# Side-chain replacements in a nanobody against a Methylobacterium DUF6894 protein

The target was a DUF6894 domain-containing protein from Methylobacterium.

Target sequence: MPRYFFDTNDGLDFRDHIGCEFRDQAALRRGALKAITGLLAAGSEKCDSYSVVLQVRDEQDETIFVIRSVCQIDIQDKF

Starting nanobody, numbered sequentially along the chain: QVQLVESGGGLVQPGRSLRLSCAASGYPLELISTAWYRQAPGKQRELVASISQFDQINYADSVKGRFTISRDNGKNTVYLQMNSLKPEDTAVYYCNVAGYDYWGQGTQVTVSS

In silico complex, binder last:
């Protein structure tokens, strides 16, 4: 199976040297969305505004796609 | 700041077992890939086993069937269970979080009669 590398920046910069195998592009997209969603949830527990960038690279070190995400919690007056 | 502490190494006879631990602080290991590497004297550091945030596990051919990697998310710790140890497994073992250039001091494993 092809191997892909998930580089992330969520305030810390991680370059993925291990990677994961995915059978096809649909599985890769689902995996990437699951990964960035987990990072957003973890970071947003501590901050009302939190951003994560996820870059997916292939075995040739070429970027396949990038996901840029922000979670913003707006607290209303009575909370 | 991510901090990694390896432990569990020692001197053992061939055929025995050891369990290595990599305790992490500053980042949840369930959100990122973690790996064990080893380096014998005069050799390049080599990947031994890895576990991803998706629970994908990979082993070097030389350890397949003998070593088992696992993660305890509650303790934020990754383990390497090493069974049927051989003299060629002698090395310093390091854990590493993928994408972060941080290595602990490692833990020595020596397999000798």

All structures and binding effects described here were predicted from computer models of the interface, not measured.

## Variant 1: F54Y and G99Y

The variant carrying F54Y and G99Y had a far lower predicted affinity than the reference, the best design so far, which here was the starting nanobody. The binder's Phe54, in CDR2, had rested among target Phe6, Cys20, Phe22, Gly31 and Ala35, while Gly99, in CDR3, had formed a backbone-to-backbone hydrogen bond with target Arg15. The variant could not be placed reliably on the target, so neither tyrosine could be singled out. Both were discarded.

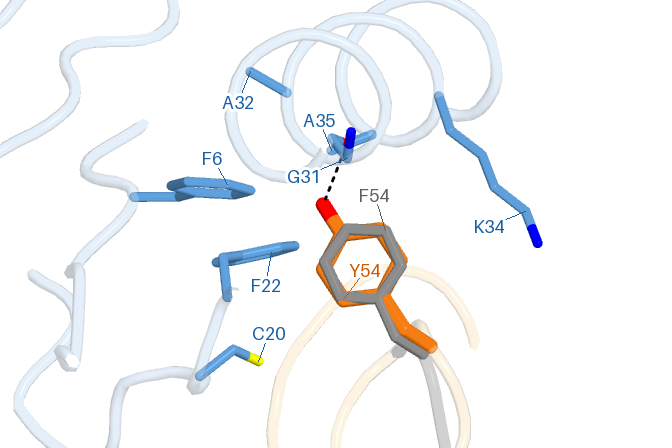
F54Y near target Phe6, Cys20, Phe22 and Ala35, with the old side chain in gray, the new one in orange and target residues in blue. The close-ups each come from a single predicted structure, whose polar contacts are dashed; some don't hold up in repeat predictions, and the text doesn't count them.

## Variant 2: L31I and G99D

Introducing L31I and G99D sharply lowered the predicted affinity. In CDR1, Ile31 touched the target helix at Gly38 and Leu39, as leucine had. Asp99 lay against target Phe14 but lacked glycine's hydrogen bond to Arg15, and an aromatic ring is a poor partner for a carboxylate. New hydrogen bonds from binder Tyr37 and Asn96 to target His17 evidently did not compensate, and the reference stood.

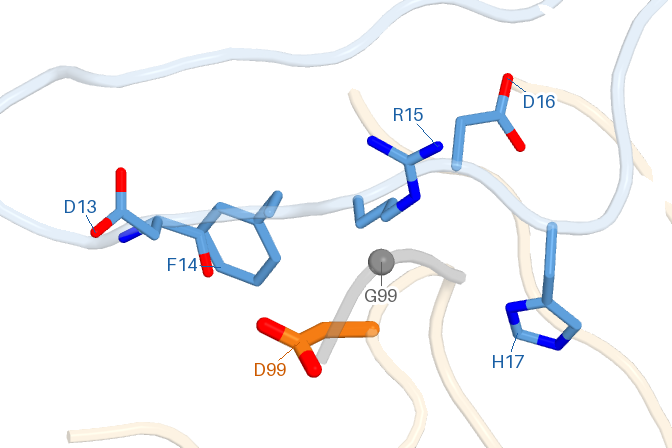
G99D beside the target stretch from Asp13 to His17.

## Variant 3: Y27V and Q56R

The computed verdict on Y27V with Q56R was greatly reduced binding. Tyr27, in CDR1, had hydrogen-bonded to target Asp10 and lain against Leu12 and Phe14. Gln56, in CDR2, had met target Cys20 and hydrogen-bonded to the backbone of Glu21. Valine has neither tyrosine's reach nor its hydroxyl, but no dependable arrangement of the complex emerged to test that explanation. Neither replacement was kept.

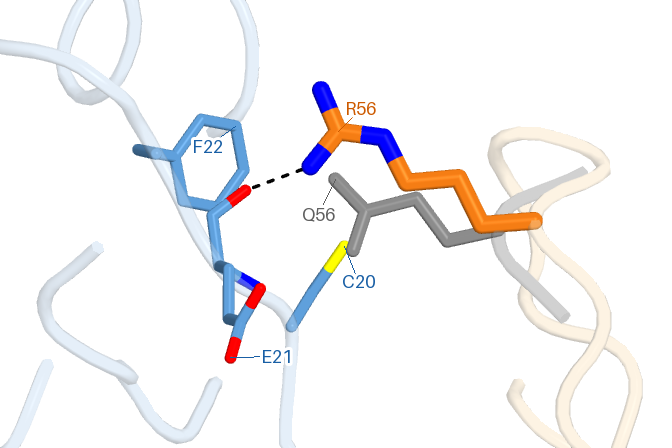
Q56R beside target Cys20, Glu21 and Phe22.

## Variant 4: S33H and A98L

Once the binder acquired S33H and A98L, the complex was predicted to be much more stable. His33, in CDR1, kept serine's contact with target Ile18 while offering a broader surface. In CDR3, Ala98 had reached only Ile18, whereas leucine extended along the same target loop to Asp16 and His17. Fuller coverage of this loop probably outweighed binder Ser50's loosened contact with Ile18, although the credit could not be divided between the replacements. This variant became the reference.

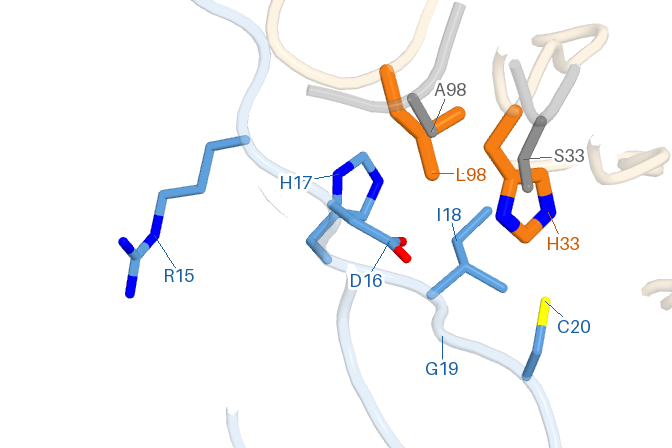
A98L and S33H along the target loop from Arg15 to Cys20.

## Variant 5: I32L and F54S

As a result of I32L and F54S, much of the predicted affinity was lost, and the model found no convincing way to seat the binder. Ile32, in CDR1, had leaned on target Phe14. Leucine preserved its size, whereas serine at position 54 removed the ring that had lain against target Phe6 and Phe22. The missing ring was the likelier cause, though this pair could not establish it. Both replacements were dropped.

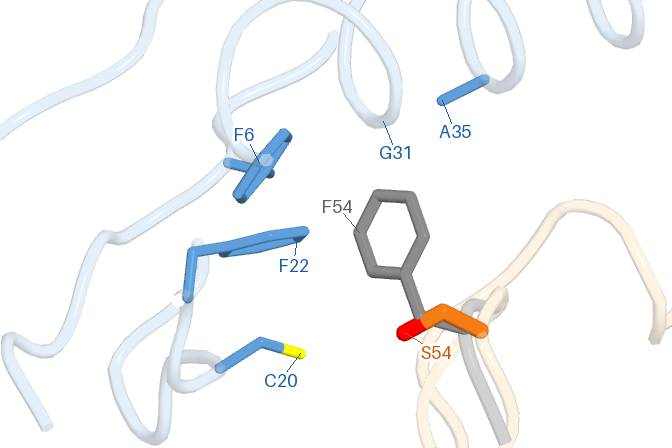
F54S, laid onto the reference pose, among target Phe6, Cys20, Phe22, Gly31 and Ala35.

## Variant 6: L31I

With L31I alone, the modelled affinity fell far below that of the reference. Isoleucine again touched target Gly38 and Leu39, but the surrounding contacts changed. Binder Tyr27 lost its packing against target Asp10 and Leu12, while Pro28 gained contact with Ala42, Ser50 with Ile18, and Asn58 a hydrogen bond to Arg3. Branching close to the backbone may have disturbed CDR1, although these mixed changes did not fully explain so large a loss. Leu31 stayed.

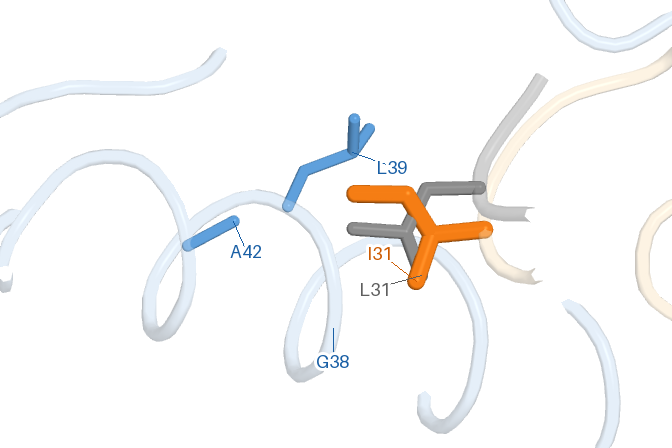
L31I facing target Gly38, Leu39 and Ala42.

## Variant 7: L31W

Introducing L31W raised the predicted affinity. Tryptophan retained leucine's contacts with target Gly38 and Leu39 and reached the preceding helical turn at Lys34 and Ala35. Glycine and alanine leave a helix face open, which probably let the broad indole ring lie close against it. Nearby, binder Pro28 gained contact with target Ala42, and Ile32 with Thr8. Trp31 joined the reference.

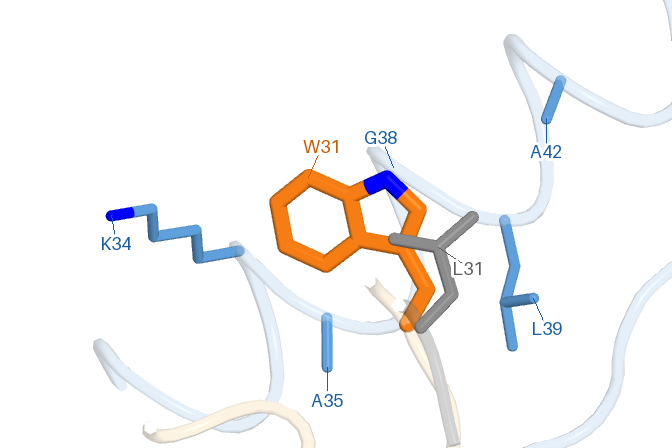
L31W against the target helix at Lys34, Ala35, Gly38, Leu39 and Ala42.

## Variant 8: S50T and Y100D

For S50T with Y100D, the prediction was a steep reduction in binding. In CDR2, Thr50 made firm contact with target Ile18, which serine had only grazed. In CDR3, Asp100 gave up tyrosine's packing on target Phe14 for a hydrogen bond to the backbone of Arg15. Binder His33 and Leu98 gained contacts, but Tyr27 lost its hold on target Asp10 and Ile32 left Thr8. Exchanging an aromatic contact for a polar one may have been costly, and the pair was set aside.

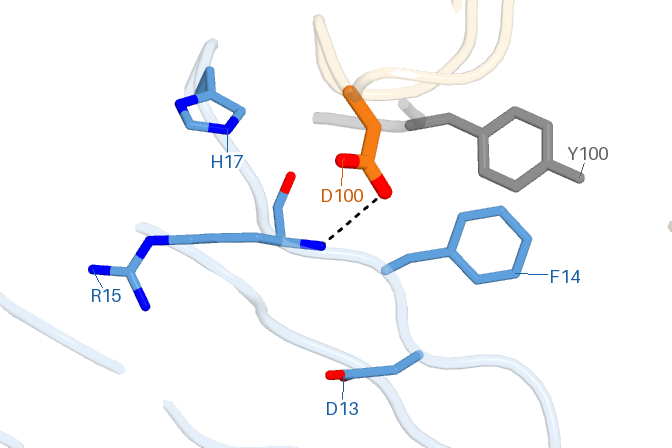
Y100D near target Asp13, Phe14, Arg15 and His17, with the old binder laid onto the new pose.

## Variant 9: V97I and L98V

With V97I and L98V in CDR3, the complex was expected to be more stable. The slightly larger Ile97 kept valine's contact with target Phe14. Leu98 had by now been touching only target Asp16 and Ile18, and the shorter Val98 engaged His17 as well. Binder Tyr37, in the framework, gained a hydrogen bond to His17, while Val2 lost contact with Phe14. The pair may have let the target loop settle more closely against the binder, and both replacements were carried forward.

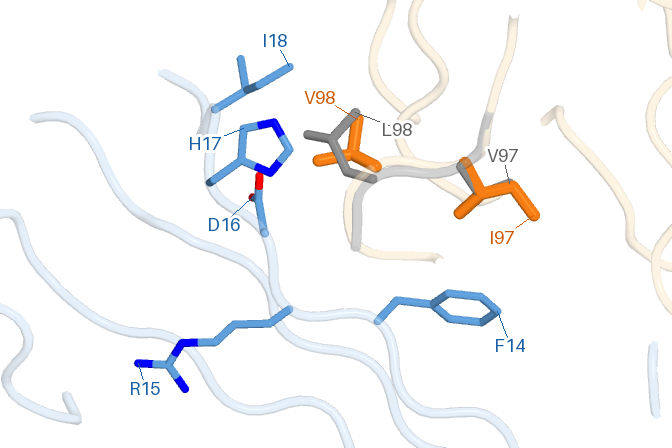
L98V and V97I beside the target stretch from Phe14 to Ile18.

## Variant 10: F54D

F54D caused a large loss of predicted affinity and left the binder without a well-defined position on the target. Phenylalanine had occupied a largely nonpolar site formed by target Phe6, Cys20, Phe22, Gly31 and Ala35. Aspartate would fill less of that space and carry a charge into it. Because the replacement was made alone, it tied the loss directly to position 54, and Phe54 was retained.

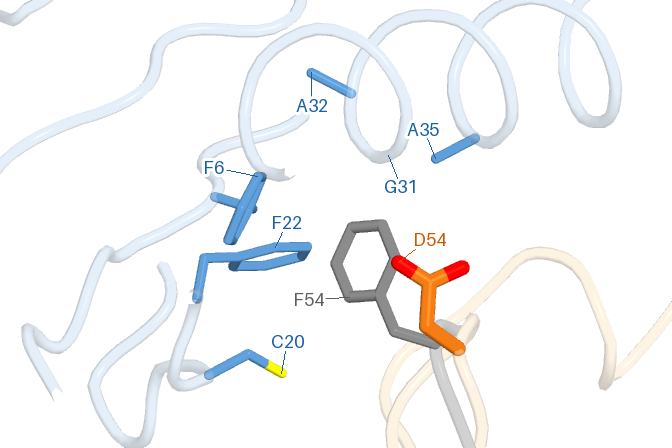
F54D, laid onto the reference pose, among target Phe6, Cys20, Phe22, Gly31 and Ala35.

## Variant 11: I97L and G99H

The variant with I97L and G99H appeared in the model to bind far more weakly than the reference. Leu97 still touched target Phe14. Gly99, which now merely brushed target Asp13, Phe14, Arg15 and His17, gave way to a histidine pressed against Arg15 and Asp16. Meanwhile, binder Pro28 parted from target Leu39, and Ile32 from Thr8. Added bulk in CDR3 may have eased CDR1 away from the target. The reference was unchanged.

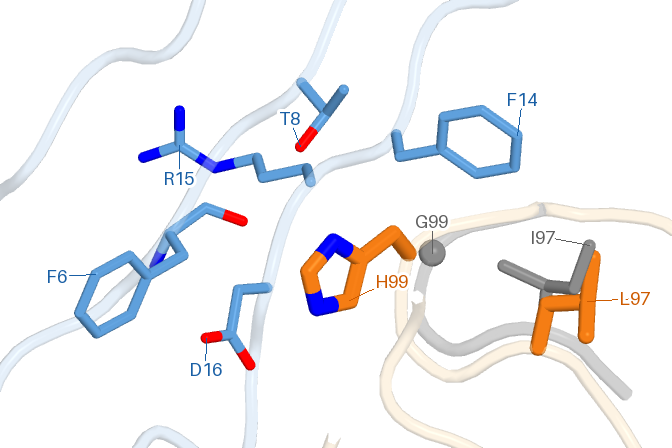
G99H and I97L near target Phe6, Thr8, Phe14, Arg15 and Asp16.

## Variant 12: I97L and G99Y

Introducing I97L with G99Y greatly lowered the computed affinity and shifted the binder on the target. Tyr99 reached target Phe6, Asp16 and Ala35 and made a backbone hydrogen bond with Thr8, but Leu97 had no lasting contact. Binder Tyr27 left target Asp10 and Leu12 for the helix at Gly38, Leu39 and Ala42. The pair was not adopted. Tyrosine, aspartate and histidine at position 99 had all accompanied large predicted losses, suggesting a preference for glycine, though none was tested alone.

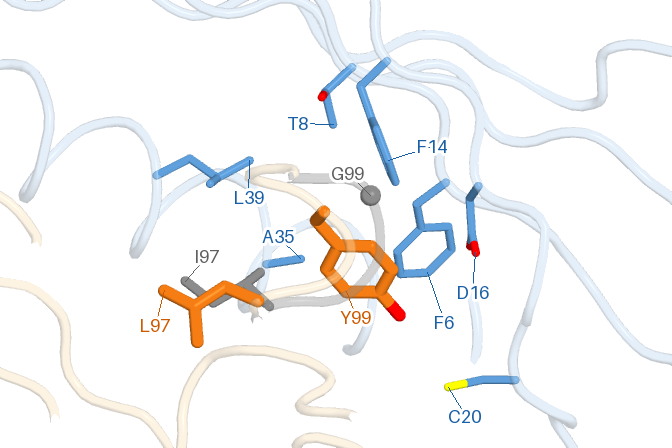
G99Y and I97L near target Phe6, Thr8, Phe14, Asp16 and Ala35, with the old binder laid onto the new pose.

## Variant 13: S50A and F54Y

The modelled verdict on S50A with F54Y was reduced binding. Ala50, like serine, scarcely reached target Ile18. Tyr54 kept contact with target Phe6, Cys20, Phe22 and Gly31 and hydrogen-bonded to the Gly31 backbone, but no longer packed against Ala35. The binder also lost the contacts of Pro28 with Leu39 and Ile32 with Thr8, along with the Tyr37 hydrogen bond to His17. Accommodating the hydroxyl may have cost more than its hydrogen bond returned. Ser50 and Phe54 remained.

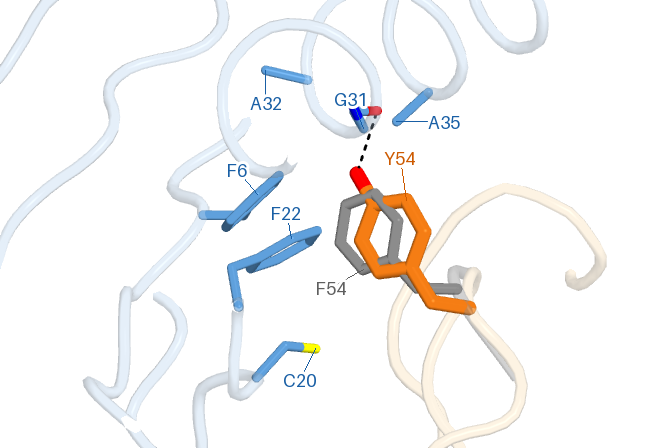
F54Y among target Phe6, Cys20, Phe22, Gly31, Ala32 and Ala35.

## Variant 14: Y27L and I97E

When the binder acquired Y27L and I97E, the complex was predicted to be far less stable. Tyr27 had spanned target Asp10, Leu12, Phe14 and Leu39, whereas leucine touched only Ala42 and could not supply the hydrogen bond to Asp10. Glu97 stayed against target Phe14, placing a charge beside a nonpolar ring, and binder Ile32 lost contact with both Phe14 and Thr8. Either replacement could plausibly have done harm, and neither was kept.

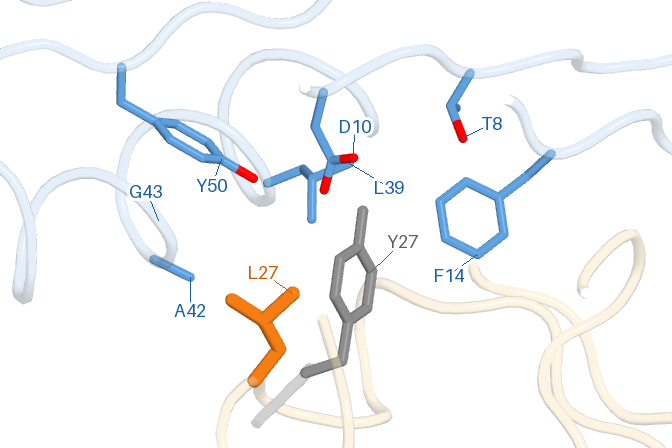
Y27L near target Thr8, Asp10, Phe14, Leu39 and Ala42.

## Variant 15: V98Y and Y100L

As a result of V98Y and Y100L, predicted affinity dropped markedly. Tyr98 met target Asp16, His17 and Ile18, just as valine had, and Leu100 took over tyrosine's contact with Phe14. The contacts therefore did not explain the result. Crowding at position 98 and the loss of a ring at position 100 were both possible causes. The reference stood.

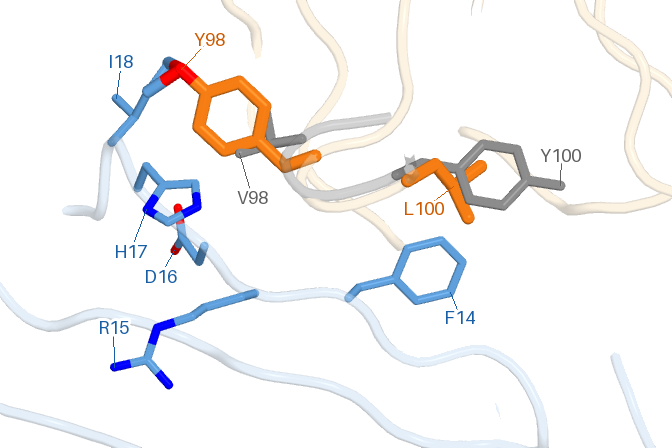
V98Y and Y100L along the target stretch from Phe14 to Ile18.

## Variant 16: I32H and V98T

Compared with the reference, the I32H and V98T variant had a much lower expected affinity. His32 kept contact with target Phe14 but exchanged Thr8 for Leu39, from which binder Tyr27 and Pro28 withdrew. Thr98, similar to valine in shape but bearing a hydroxyl, held target His17 and Ile18 and lost Asp16. Both replacements added polarity where hydrocarbon had packed, which may have accounted for the decline. Both were discarded.

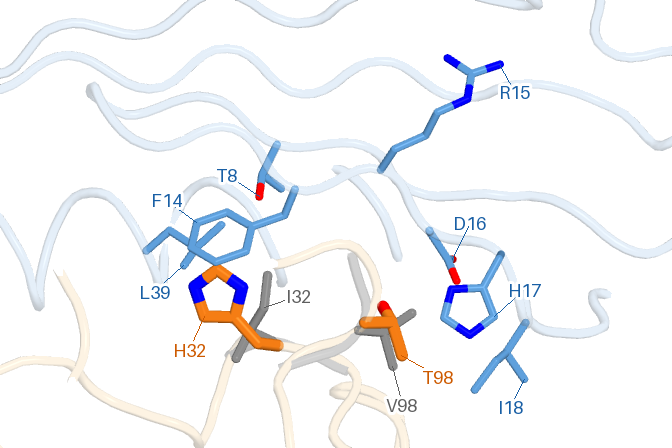
V98T and I32H near target Thr8, Phe14, Asp16, His17, Ile18 and Leu39.

## Variant 17: P28V and V98W

Introducing P28V and V98W substantially lowered the predicted affinity. In CDR1, Val28 kept proline's contact with target Ala42 but not with Leu39. Trp98 touched Asp16, His17 and Ile18, reaching no new target residue for all its size. Binder Tyr37 lost its hydrogen bond to His17, and Ile32 its contact with Thr8. The bulky ring, or the loss of proline's rigidity, may have loosened the fit. Neither was retained.

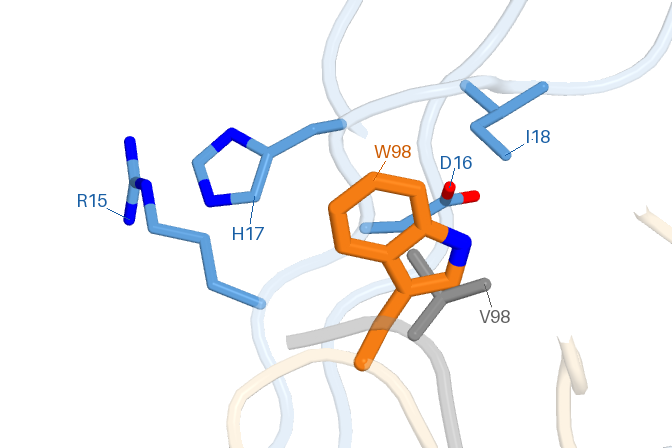
V98W beside target Arg15, Asp16, His17 and Ile18.

## The resulting design and what the target favored

The best design was variant 9, which differed from the start by L31W, S33H, V97I and A98V. It was predicted to bind far better than the starting nanobody, and its interface was modelled with confidence.

Final sequence: QVQLVESGGGLVQPGRSLRLSCAASGYPLEWIHTAWYRQAPGKQRELVASISQFDQINYADSVKGRFTISRDNGKNTVYLQMNSLKPEDTAVYYCNIVGYDYWGQGTQVTVSS

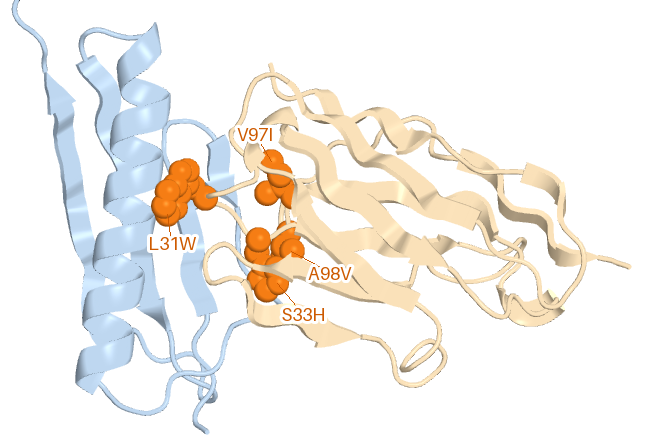
The final complex, with the target in pale blue, the binder in pale orange and the side chains that differ from the start as orange spheres.

The predictions favored aromatic side chains at three binder positions. Phe54 suited the nonpolar site around target Phe6 and Phe22, Trp31 covered the open helix face from Lys34 to Leu39, and Tyr27 joined packing on Leu12 and Phe14 with a hydrogen bond to Asp10. Single replacements supported the first two choices, while the case for Tyr27 rested on paired changes.

Around target Phe14, the models favored the nonpolar surfaces of binder Ile32, Ile97 and Tyr100. Along the target loop from Asp16 to Ile18, they favored a compact aliphatic residue such as Val98, accompanied by His33 and framework Leu47 against Ile18 and by Tyr37 hydrogen-bonded to His17. Binder Pro28 against the helix and Gln56 at the backbone of target Glu21 completed the interface.

The predictions argued most directly against aspartate at binder position 54 and isoleucine at 31. With less certainty, because the replacements came in pairs, they also disfavored serine or tyrosine at 54, charged or polar substitutes facing target Phe14, large rings or threonine at 98, and each side chain tried in place of Gly99.